The target is a DUF6876 domain-containing protein from Cyanophyceae. Its binding site combines a helical surface with a neighbouring strand and loops, and the designs that address it are 65-residue minibinders.

Target sequence: MTQSPQPLTEADLAQFTGTSTYYQHSLRVQYTDGVRYLAERAGAYWLIDAIASWQIDPRVHRDPMLQQIQFWKLVVNDDRSALLVCERDEGDVAVSQEIPFTDFPLKQVRLYFQNGVALLPSEY

Starting binder: QTVPEVIEDYTAFVIIFSVFHLQLLKRASEKGDKKVMEIILKSFIEKMKKIFKKFIRKLKKALAQ

Backbone model:
Amino acid sequence: MTQSPQPLTEADLAQFTGTSTYYQHSLRVQYTDGVRYLAERAGAYWLIDAIASWQIDPRVHRDPMLQQIQFWKLVVNDDRSALLVCERDEGDVAVSQEIPFTDFPLKQVRLYFQNGVALLPSEY
Amino acid sequence: QTVPEVIEDYTAFVIIFSVFHLQLLKRASEKGDKKVMEIILKSFIEKMKKIFKKFIRKLKKALAQ
């Protein structure tokens, strides 16, 4: 029996505990080493784009809690649809976005957004 | 809801949903996945129609005040 050495895992993400580089996104959004690794391994630069675009929405940029920190979560359904959620705090949904299809390889992933930077929870 | 608020909401939704669907479409195109491209395109067209219809309804209501 052979095991694939390539599947992305939660443990792979957890190894990022900080960042040495801040990568520039086109909408005045930066991201960390861990988020870049996620985007490359999962083919998920679109996830960074989605989070960045939400920053222009008044429900986001006018919310004082979301200007301190945003808790983003992507949950992938069995039919390959997904839901992207921004929370102010655990269970307190501010905005959400239905995704018609994704090949994202994990059942879910969390990203934080703070001070213009997307980062993994392990990098916080 | 005021006219400026209706316009601001519409502008944000157009940008967010366009960026999102176009990036997903780009990824599906890079992978050559025609069925996924069709799913994304159908979703994009449907969402943009809904957003526009909602905008017009709210704009007419705001202008009538």

On the target, the helical side of the site includes Trp46, Asp49, Ser53, Trp54, Ile56, Arg59 and Arg62. The strand contributes Gln97 and Ile99, and the loop after it Pro100, Phe101 and Asp103. The starting binder lays its first helix across this surface, while its second helix reaches target Pro100 and Phe101.

All structures and effects on binding described here are computed, not measured. Each candidate is made by editing the reference, the best binder so far, and is compared with it. The starting binder is the first reference.

What happens with His21Trp, in the binder's first helix?

Prediction: The candidate scores far below the reference. Binder His21 has no stable contact with the target, yet with tryptophan here the binder cannot be placed reliably. The contacts do not explain this result.

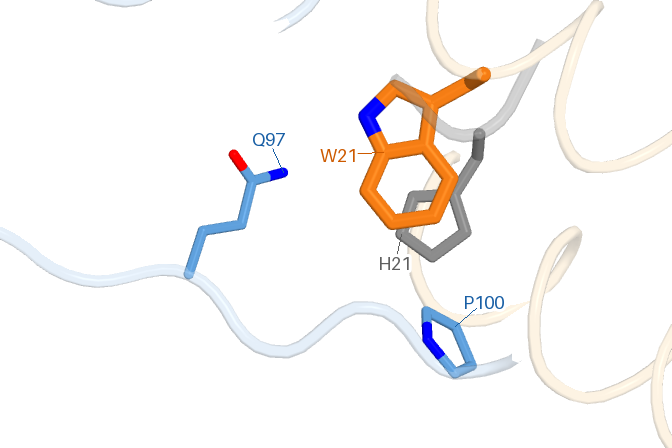
Binder edit His21Trp with target Gln97 and Pro100, showing the old side chain in gray, the new one in orange and the target's residues in blue. Each close-up shows one of several predicted models, with close polar atoms joined by dashes; only those that persist from model to model count as bonds in the text.

How does Lys31Leu, late in the first helix, compare?

Prediction: This edit is expected to hurt. Binder Lys31 forms a salt bridge with target Asp103, which uncharged leucine cannot do, and the modelled complex becomes uncertain. Losing the charge may contribute, but there is no dependable structure to confirm it.

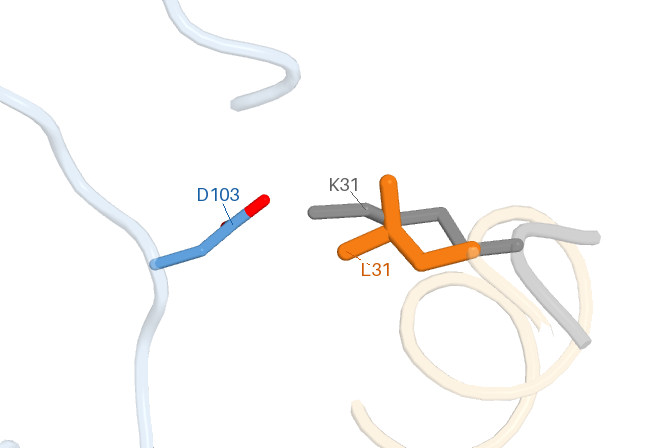
Binder edit Lys31Leu beside target Asp103.

What does Gln23Ser do in the first helix?

Prediction: Predicted binding is much stronger, and this candidate becomes the reference. Binder Gln23 rests against target Trp46 and Asp49. Serine keeps those contacts and adds a hydrogen bond to Asp49, while binder Phe13 comes to lie against target Trp54. The short side chain probably puts its hydroxyl at a good distance from the carboxylate and may let the helix seat better.

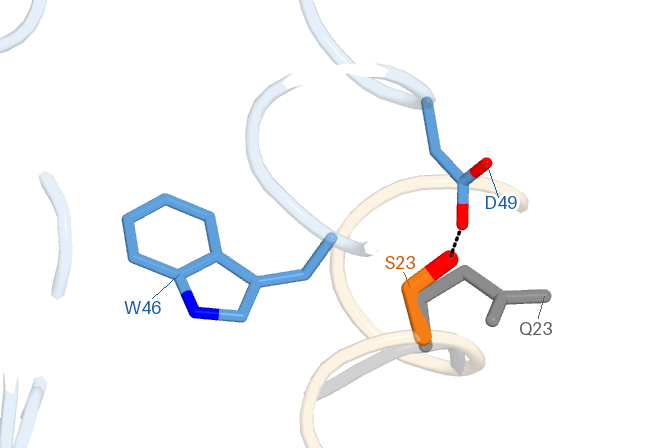
Binder edit Gln23Ser with target Trp46 and Asp49.

With Ser23 carried forward, what is the effect of Phe17Glu in the same helix?

Prediction: The edit is predicted to be harmless, but brings no gain and is not kept. In the reference, binder Phe17 lies against target Trp54 and Gln97, whereas glutamate only grazes Gln97. Binder Phe13 also loses target Trp54, and binder Ile16 loses target Ile56. The ring at position 17 therefore seems to contribute little.

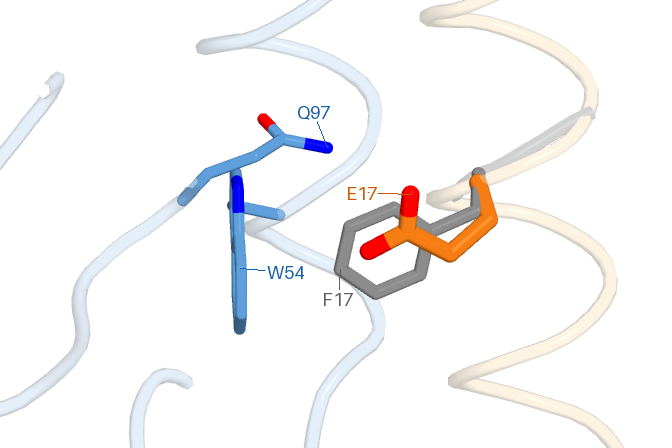
Binder edit Phe17Glu near target Trp54 and Gln97.

How does Ile39Val, in the second helix, fare?

Prediction: The candidate is a poorer predicted binder. Binder Ile39 brushes target Pro100 and Phe101, and valine, one carbon smaller, retains only a light touch on Pro100. Even this marginal hydrophobic contact may be useful, although valine's weaker preference for helices could also matter.

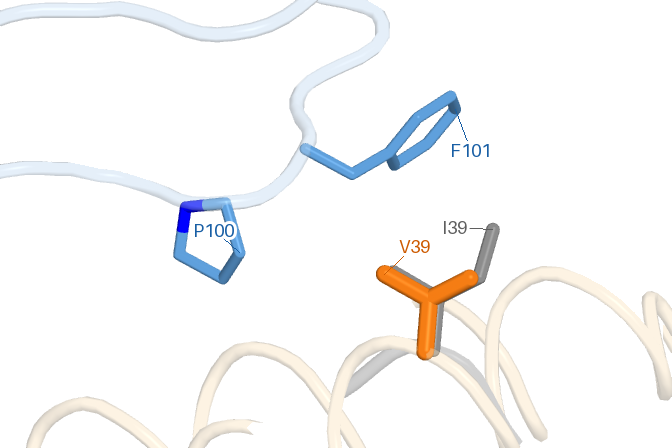
Binder edit Ile39Val with target Pro100 and Phe101.

What follows from Phe13Tyr, which adds a hydroxyl to a ring in the first helix?

Prediction: Predicted binding is about the same, so the reference stands. Like the binder's phenylalanine, tyrosine sits against target Trp54 and Arg59, and it adds a hydrogen bond to Arg59. That bond may do little more than replace ones that both groups would otherwise make with water.

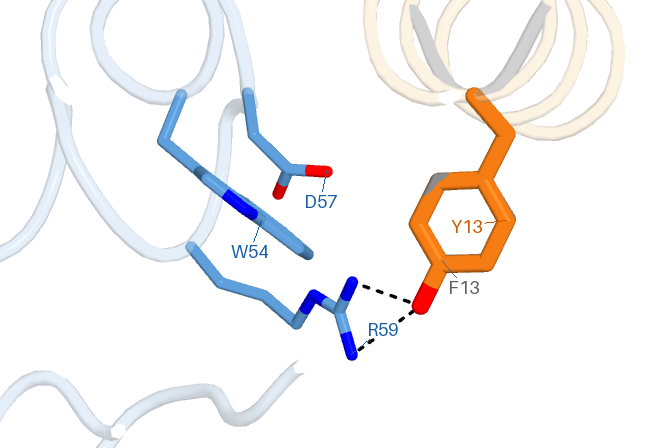
Binder edit Phe13Tyr among target Trp54, Asp57 and Arg59.

What about Ile15Leu, an exchange of isomers in the first helix?

Prediction: It scores below the reference. Either side chain contacts target Ile56, but with leucine the contact between binder Phe13 and target Trp54 disappears. Since size and hydrophobicity hardly change, isoleucine's particular branching may help set how the helix lies on the target.

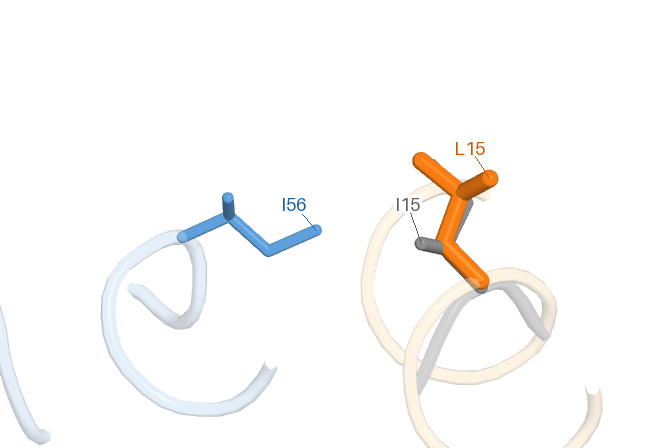
Binder edit Ile15Leu beside target Ile56.

What does Ile15Lys do at the same position?

Prediction: Predicted binding is much weaker. The nonpolar contact between binder Ile15 and target Ile56 gives way to a complex with no reliable arrangement. Together with the leucine result, this suggests that the position needs both a hydrophobic side chain and a suitable shape, and flexible, charged lysine is a poor match on both counts.

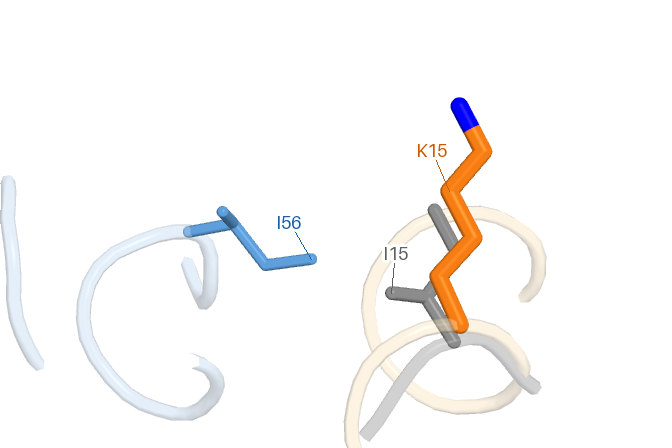
Binder edit Ile15Lys, overlaid on the reference's pose, with target Ile56.

How does the binder respond to Arg27Leu in the first helix?

Prediction: The edit is predicted to be harmful. Binder Arg27 lies against target Gly43, hydrogen-bonds to its backbone and forms a salt bridge with target Asp103. Leucine merely skims target Gly43 and Trp46, and binder Ser23 loses its packing against target Asp49. This polar end of the site appears to suit arginine's reach, charge and hydrogen-bond donors.

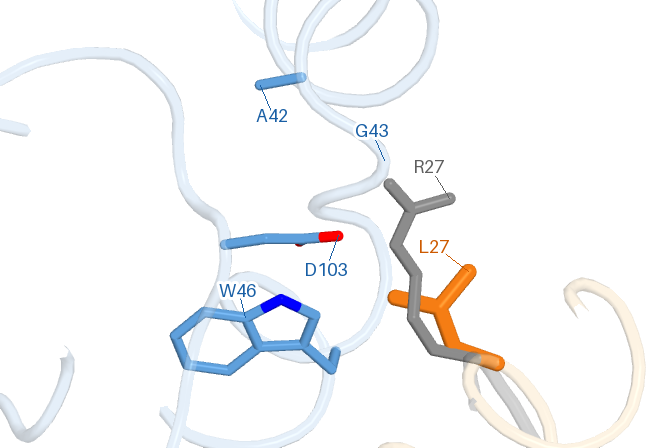
Binder edit Arg27Leu with target Ala42, Gly43, Trp46 and Asp103.

What is the combined effect of Phe13Thr/Ile16Ser in the first helix?

Prediction: The candidate is a far poorer predicted binder. Binder Phe13 meets target Trp54 and Arg59, whereas threonine only just reaches target Asp57. Binder Ile16 nestles among target Ser53, Trp54, Ile56 and Asp57; serine keeps Ser53 and Ile56, with a backbone hydrogen bond to Ser53. Elsewhere, binder Leu24 gains target Ile99 and binder Phe17 loses target Gln97. Reduced hydrophobic cover around target Trp54 is a plausible cause, but the shares of the two edits cannot be separated.

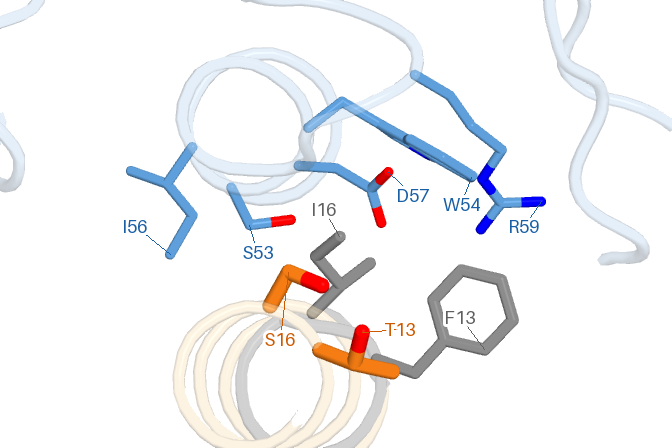
Binder edits Phe13Thr/Ile16Ser with target Ser53, Trp54, Ile56, Asp57 and Arg59.

What is the combined effect of Asp33Asn/Val36Ala, in the binder's loop and second helix respectively?

Prediction: The pair is expected to help, and both edits join Ser23 in the new reference. Binder Asp33 has no lasting target contact, while asparagine lightly touches target Phe101. Alanine retains valine's contact with that ring. Binder Ile39 now settles against target Pro100 and binder Ile40 against target Phe101, although binder Phe13 loses target Trp54 and binder Lys31 loses its salt bridge to target Asp103.

Less bulk and charge may let the second helix fit the target's loop more closely, but neither edit can be credited alone. The Lys31 salt bridge appears dispensable in this setting.

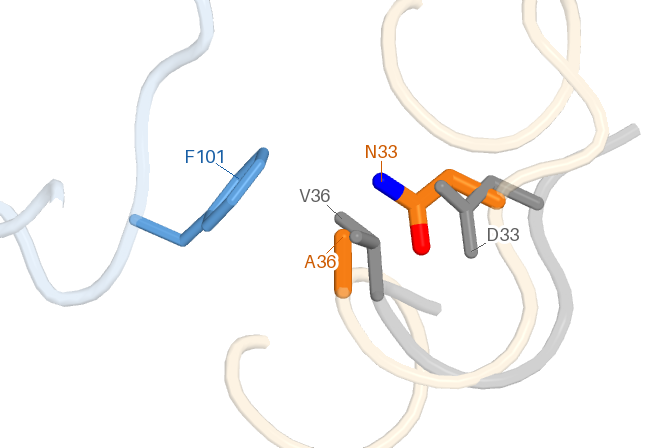
Binder edits Asp33Asn/Val36Ala around target Phe101.

Back in the first helix, how does Phe17Met compare?

Prediction: It scores about level with the reference and is not adopted. Methionine keeps the contact with target Gln97 but not the one with target Trp54, which binder Phe13 picks up again. As with glutamate, position 17 seems to tolerate quite different chemistry.

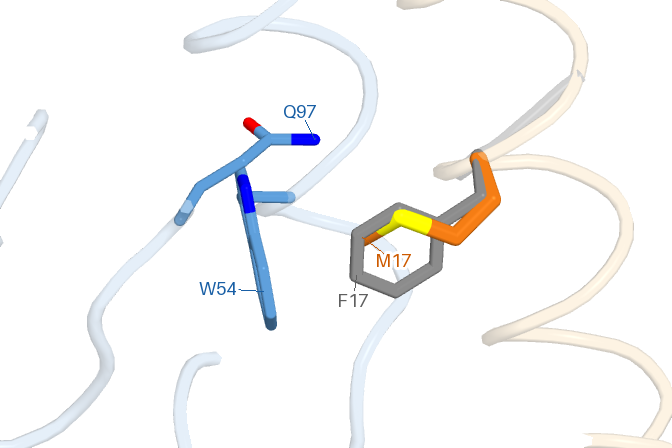
Binder edit Phe17Met near target Trp54 and Gln97.

What happens with Glu8Asp, early in the first helix?

Prediction: Predicted binding is weaker. Binder Glu8 leans on target Pro58 and forms a salt bridge with target Arg62, while aspartate holds no consistent target contact. The charge is unchanged, so the likely problem is reach: aspartate is shorter by one methylene group.

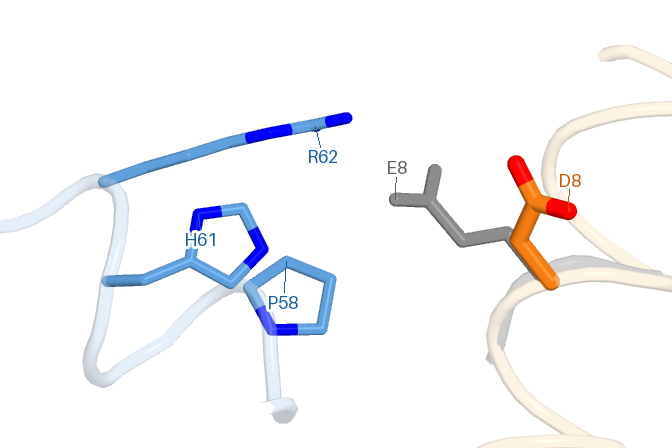
Binder edit Glu8Asp with target Pro58, His61 and Arg62.

What does Leu24Lys do in the first helix?

Prediction: This edit is expected to hurt greatly. In the reference, binder Leu24 sits against target Trp46 and Pro100; with lysine, the binder's placement is uncertain. Burying a charge against these largely nonpolar side chains is probably costly.

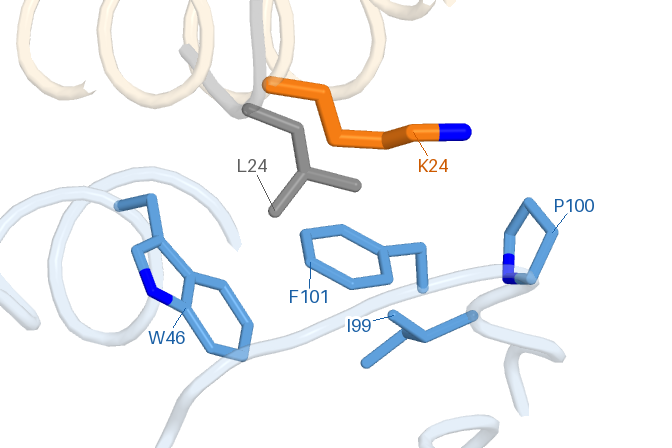
Binder edit Leu24Lys with target Trp46, Ile99, Pro100 and Phe101.

How does Leu24Gly, which removes that side chain, fare?

Prediction: The candidate scores far below the reference. Glycine keeps none of leucine's target contacts. Binder Ile16, Phe17 and Ser23 also lose packing against target Ile56, Trp54 and Asp49 respectively, though binder Ala12 gains it against target Asp57 and binder Arg27 against target Asp103. Glycine probably leaves the hydrophobic patch unfilled and may loosen the helix too.

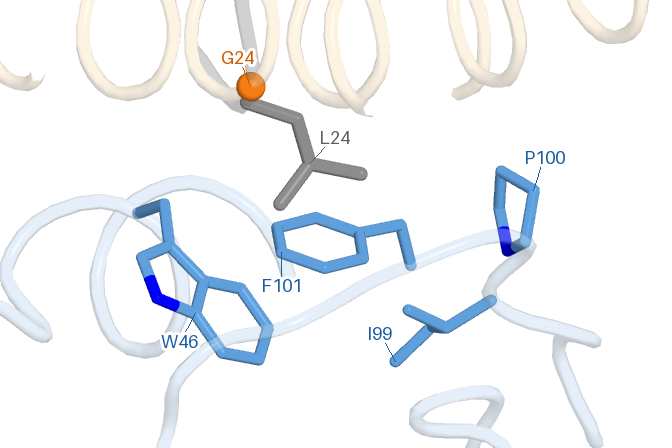
Binder edit Leu24Gly with target Trp46, Ile99, Pro100 and Phe101.

What follows from Ile16Arg in the first helix?

Prediction: The result is a poorer predicted binder. Arginine keeps isoleucine's contacts with target Ser53 and Trp54 and forms a salt bridge with target Asp57, but it loses target Ile56 and brings its positive charge near target Arg59. Binder Glu8 also comes away from target Pro58, and binder Phe17 from target Trp54 and Gln97. Repulsion and disturbed packing seem to outweigh the new salt bridge.

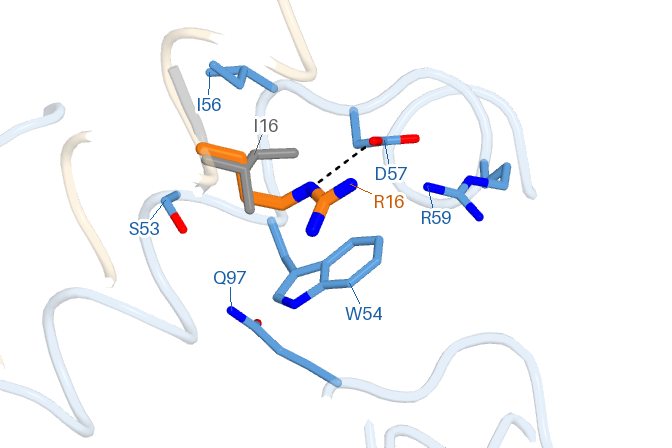
Binder edit Ile16Arg with target Ser53, Trp54, Ile56, Asp57, Arg59 and Gln97.

What is the effect of Phe20Leu in the first helix?

Prediction: The candidate is a better predicted binder and becomes the reference. Binder Phe20 contacts target Trp46, Gln97, Ile99 and Pro100, and leucine keeps all but Pro100. Binder Leu24 gains target Ile99, and binder Phe13 replaces Phe17 against target Trp54. A smaller hydrophobic side chain may fit more easily between the target's helix and strand, letting its neighbours settle in.

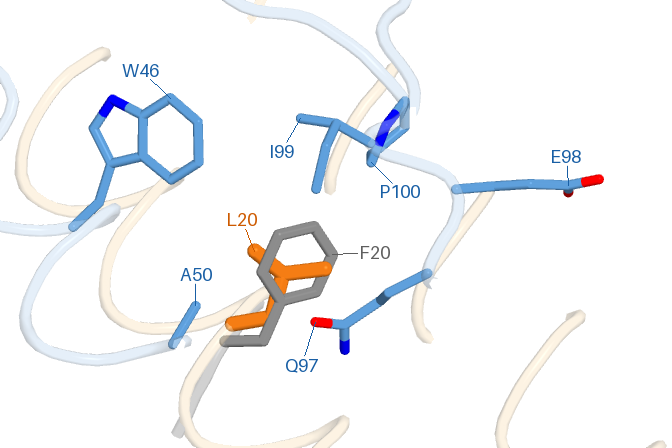
Binder edit Phe20Leu with target Trp46, Ala50 and Gln97 through Pro100.

With Leu20 in place, how does Leu24Tyr compare?

Prediction: The edit is predicted to be very harmful. Binder Leu24 covers target Trp46, Ile99 and Pro100. Tyrosine instead lies against target Trp46, Phe101 and Thr102, and hydrogen-bonds to Trp46, Thr102 and Asp103, including the Asp103 backbone. Binder Ser23 loses its packing against target Asp49. The added bonds apparently cannot make up for leucine's fit; along with lysine and glycine, this points to a need for a medium-sized nonpolar side chain.

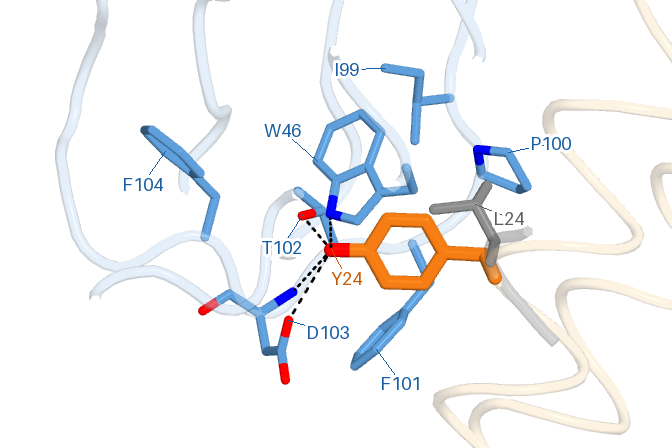
Binder edit Leu24Tyr with target Trp46 and Ile99 through Phe104.

What happens with Leu20Pro in the first helix?

Prediction: Predicted binding is far weaker. Proline trades leucine's contacts with target Trp46, Gln97 and Ile99 for contact with target Ala50. Binder Ile16 gains a backbone hydrogen bond to target Gln97 and binder His21 meets target Pro100, but binder Glu8, Phe13 and Ile16 lose target Pro58, Trp54 and Ile56 respectively. Unlike leucine and phenylalanine, proline lacks the amide hydrogen that a helix relies on, so it probably distorts the helix as well as filling less space.

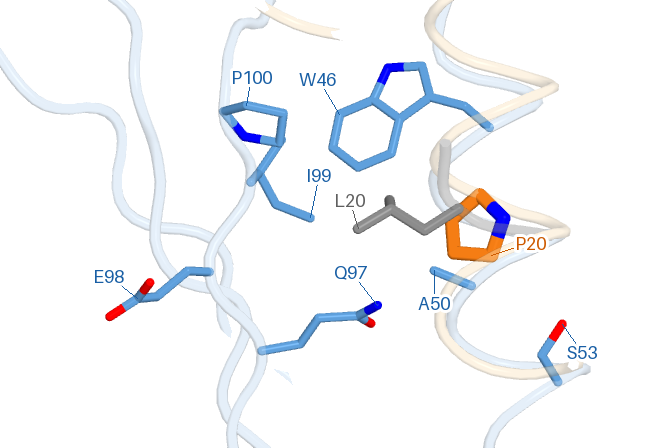
Binder edit Leu20Pro with target Trp46, Ala50, Ser53 and Gln97 through Pro100.

The best design of the series carries Phe20Leu/Gln23Ser/Asp33Asn/Val36Ala. Its predicted binding is much stronger than that of the starting binder, and its interface is modelled with confidence.

Final binder: QTVPEVIEDYTAFVIIFSVLHLSLLKRASEKGNKKAMEIILKSFIEKMKKIFKKFIRKLKKALAQ

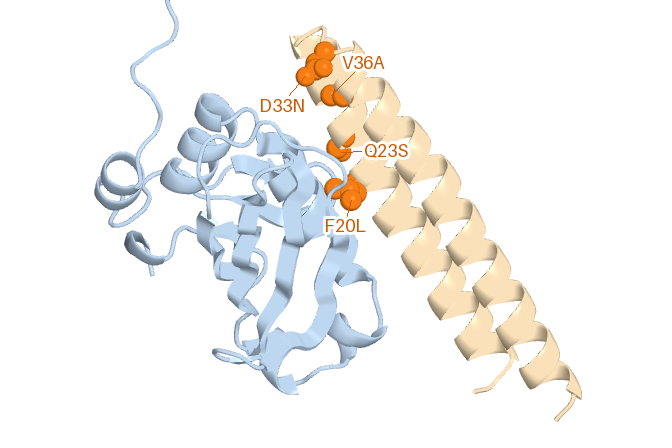
The whole final complex, with the target in pale blue, the binder in pale orange and the side chains changed by Phe20Leu/Gln23Ser/Asp33Asn/Val36Ala as orange spheres.

Against this target, the predictions favor a first helix with a closely fitted aliphatic face. Binder Ile15 meets target Ile56, binder Ile16 sits among target Ser53, Trp54, Ile56 and Asp57, and leucines at binder positions 20 and 24 cover target Trp46 and Ile99. Beside them, a small hydrogen-bonding serine at position 23 suits target Asp49. Long charged side chains are favored at either end, with binder Glu8 reaching target Arg62 and binder Arg27 reaching target Asp103.

Around target Pro100 and Phe101, the predictions favor binder Ile39 over valine, and Asn33 with Ala36 as a pair. There is more freedom at binder position 13, which accepts phenylalanine or tyrosine, and at position 17, which accepts phenylalanine, methionine or glutamate.

The predictions argue against positive charge at binder positions 15, 16 and 24, glycine or tyrosine at 24, proline at 20, and small polar residues at 13 and 16 together. They also favor keeping binder His21 over tryptophan and Lys31 over leucine, although neither is part of the final interface. An added hydrogen bond or salt bridge is not enough in itself, and it appears to pay only when the hydrophobic fit around it is preserved.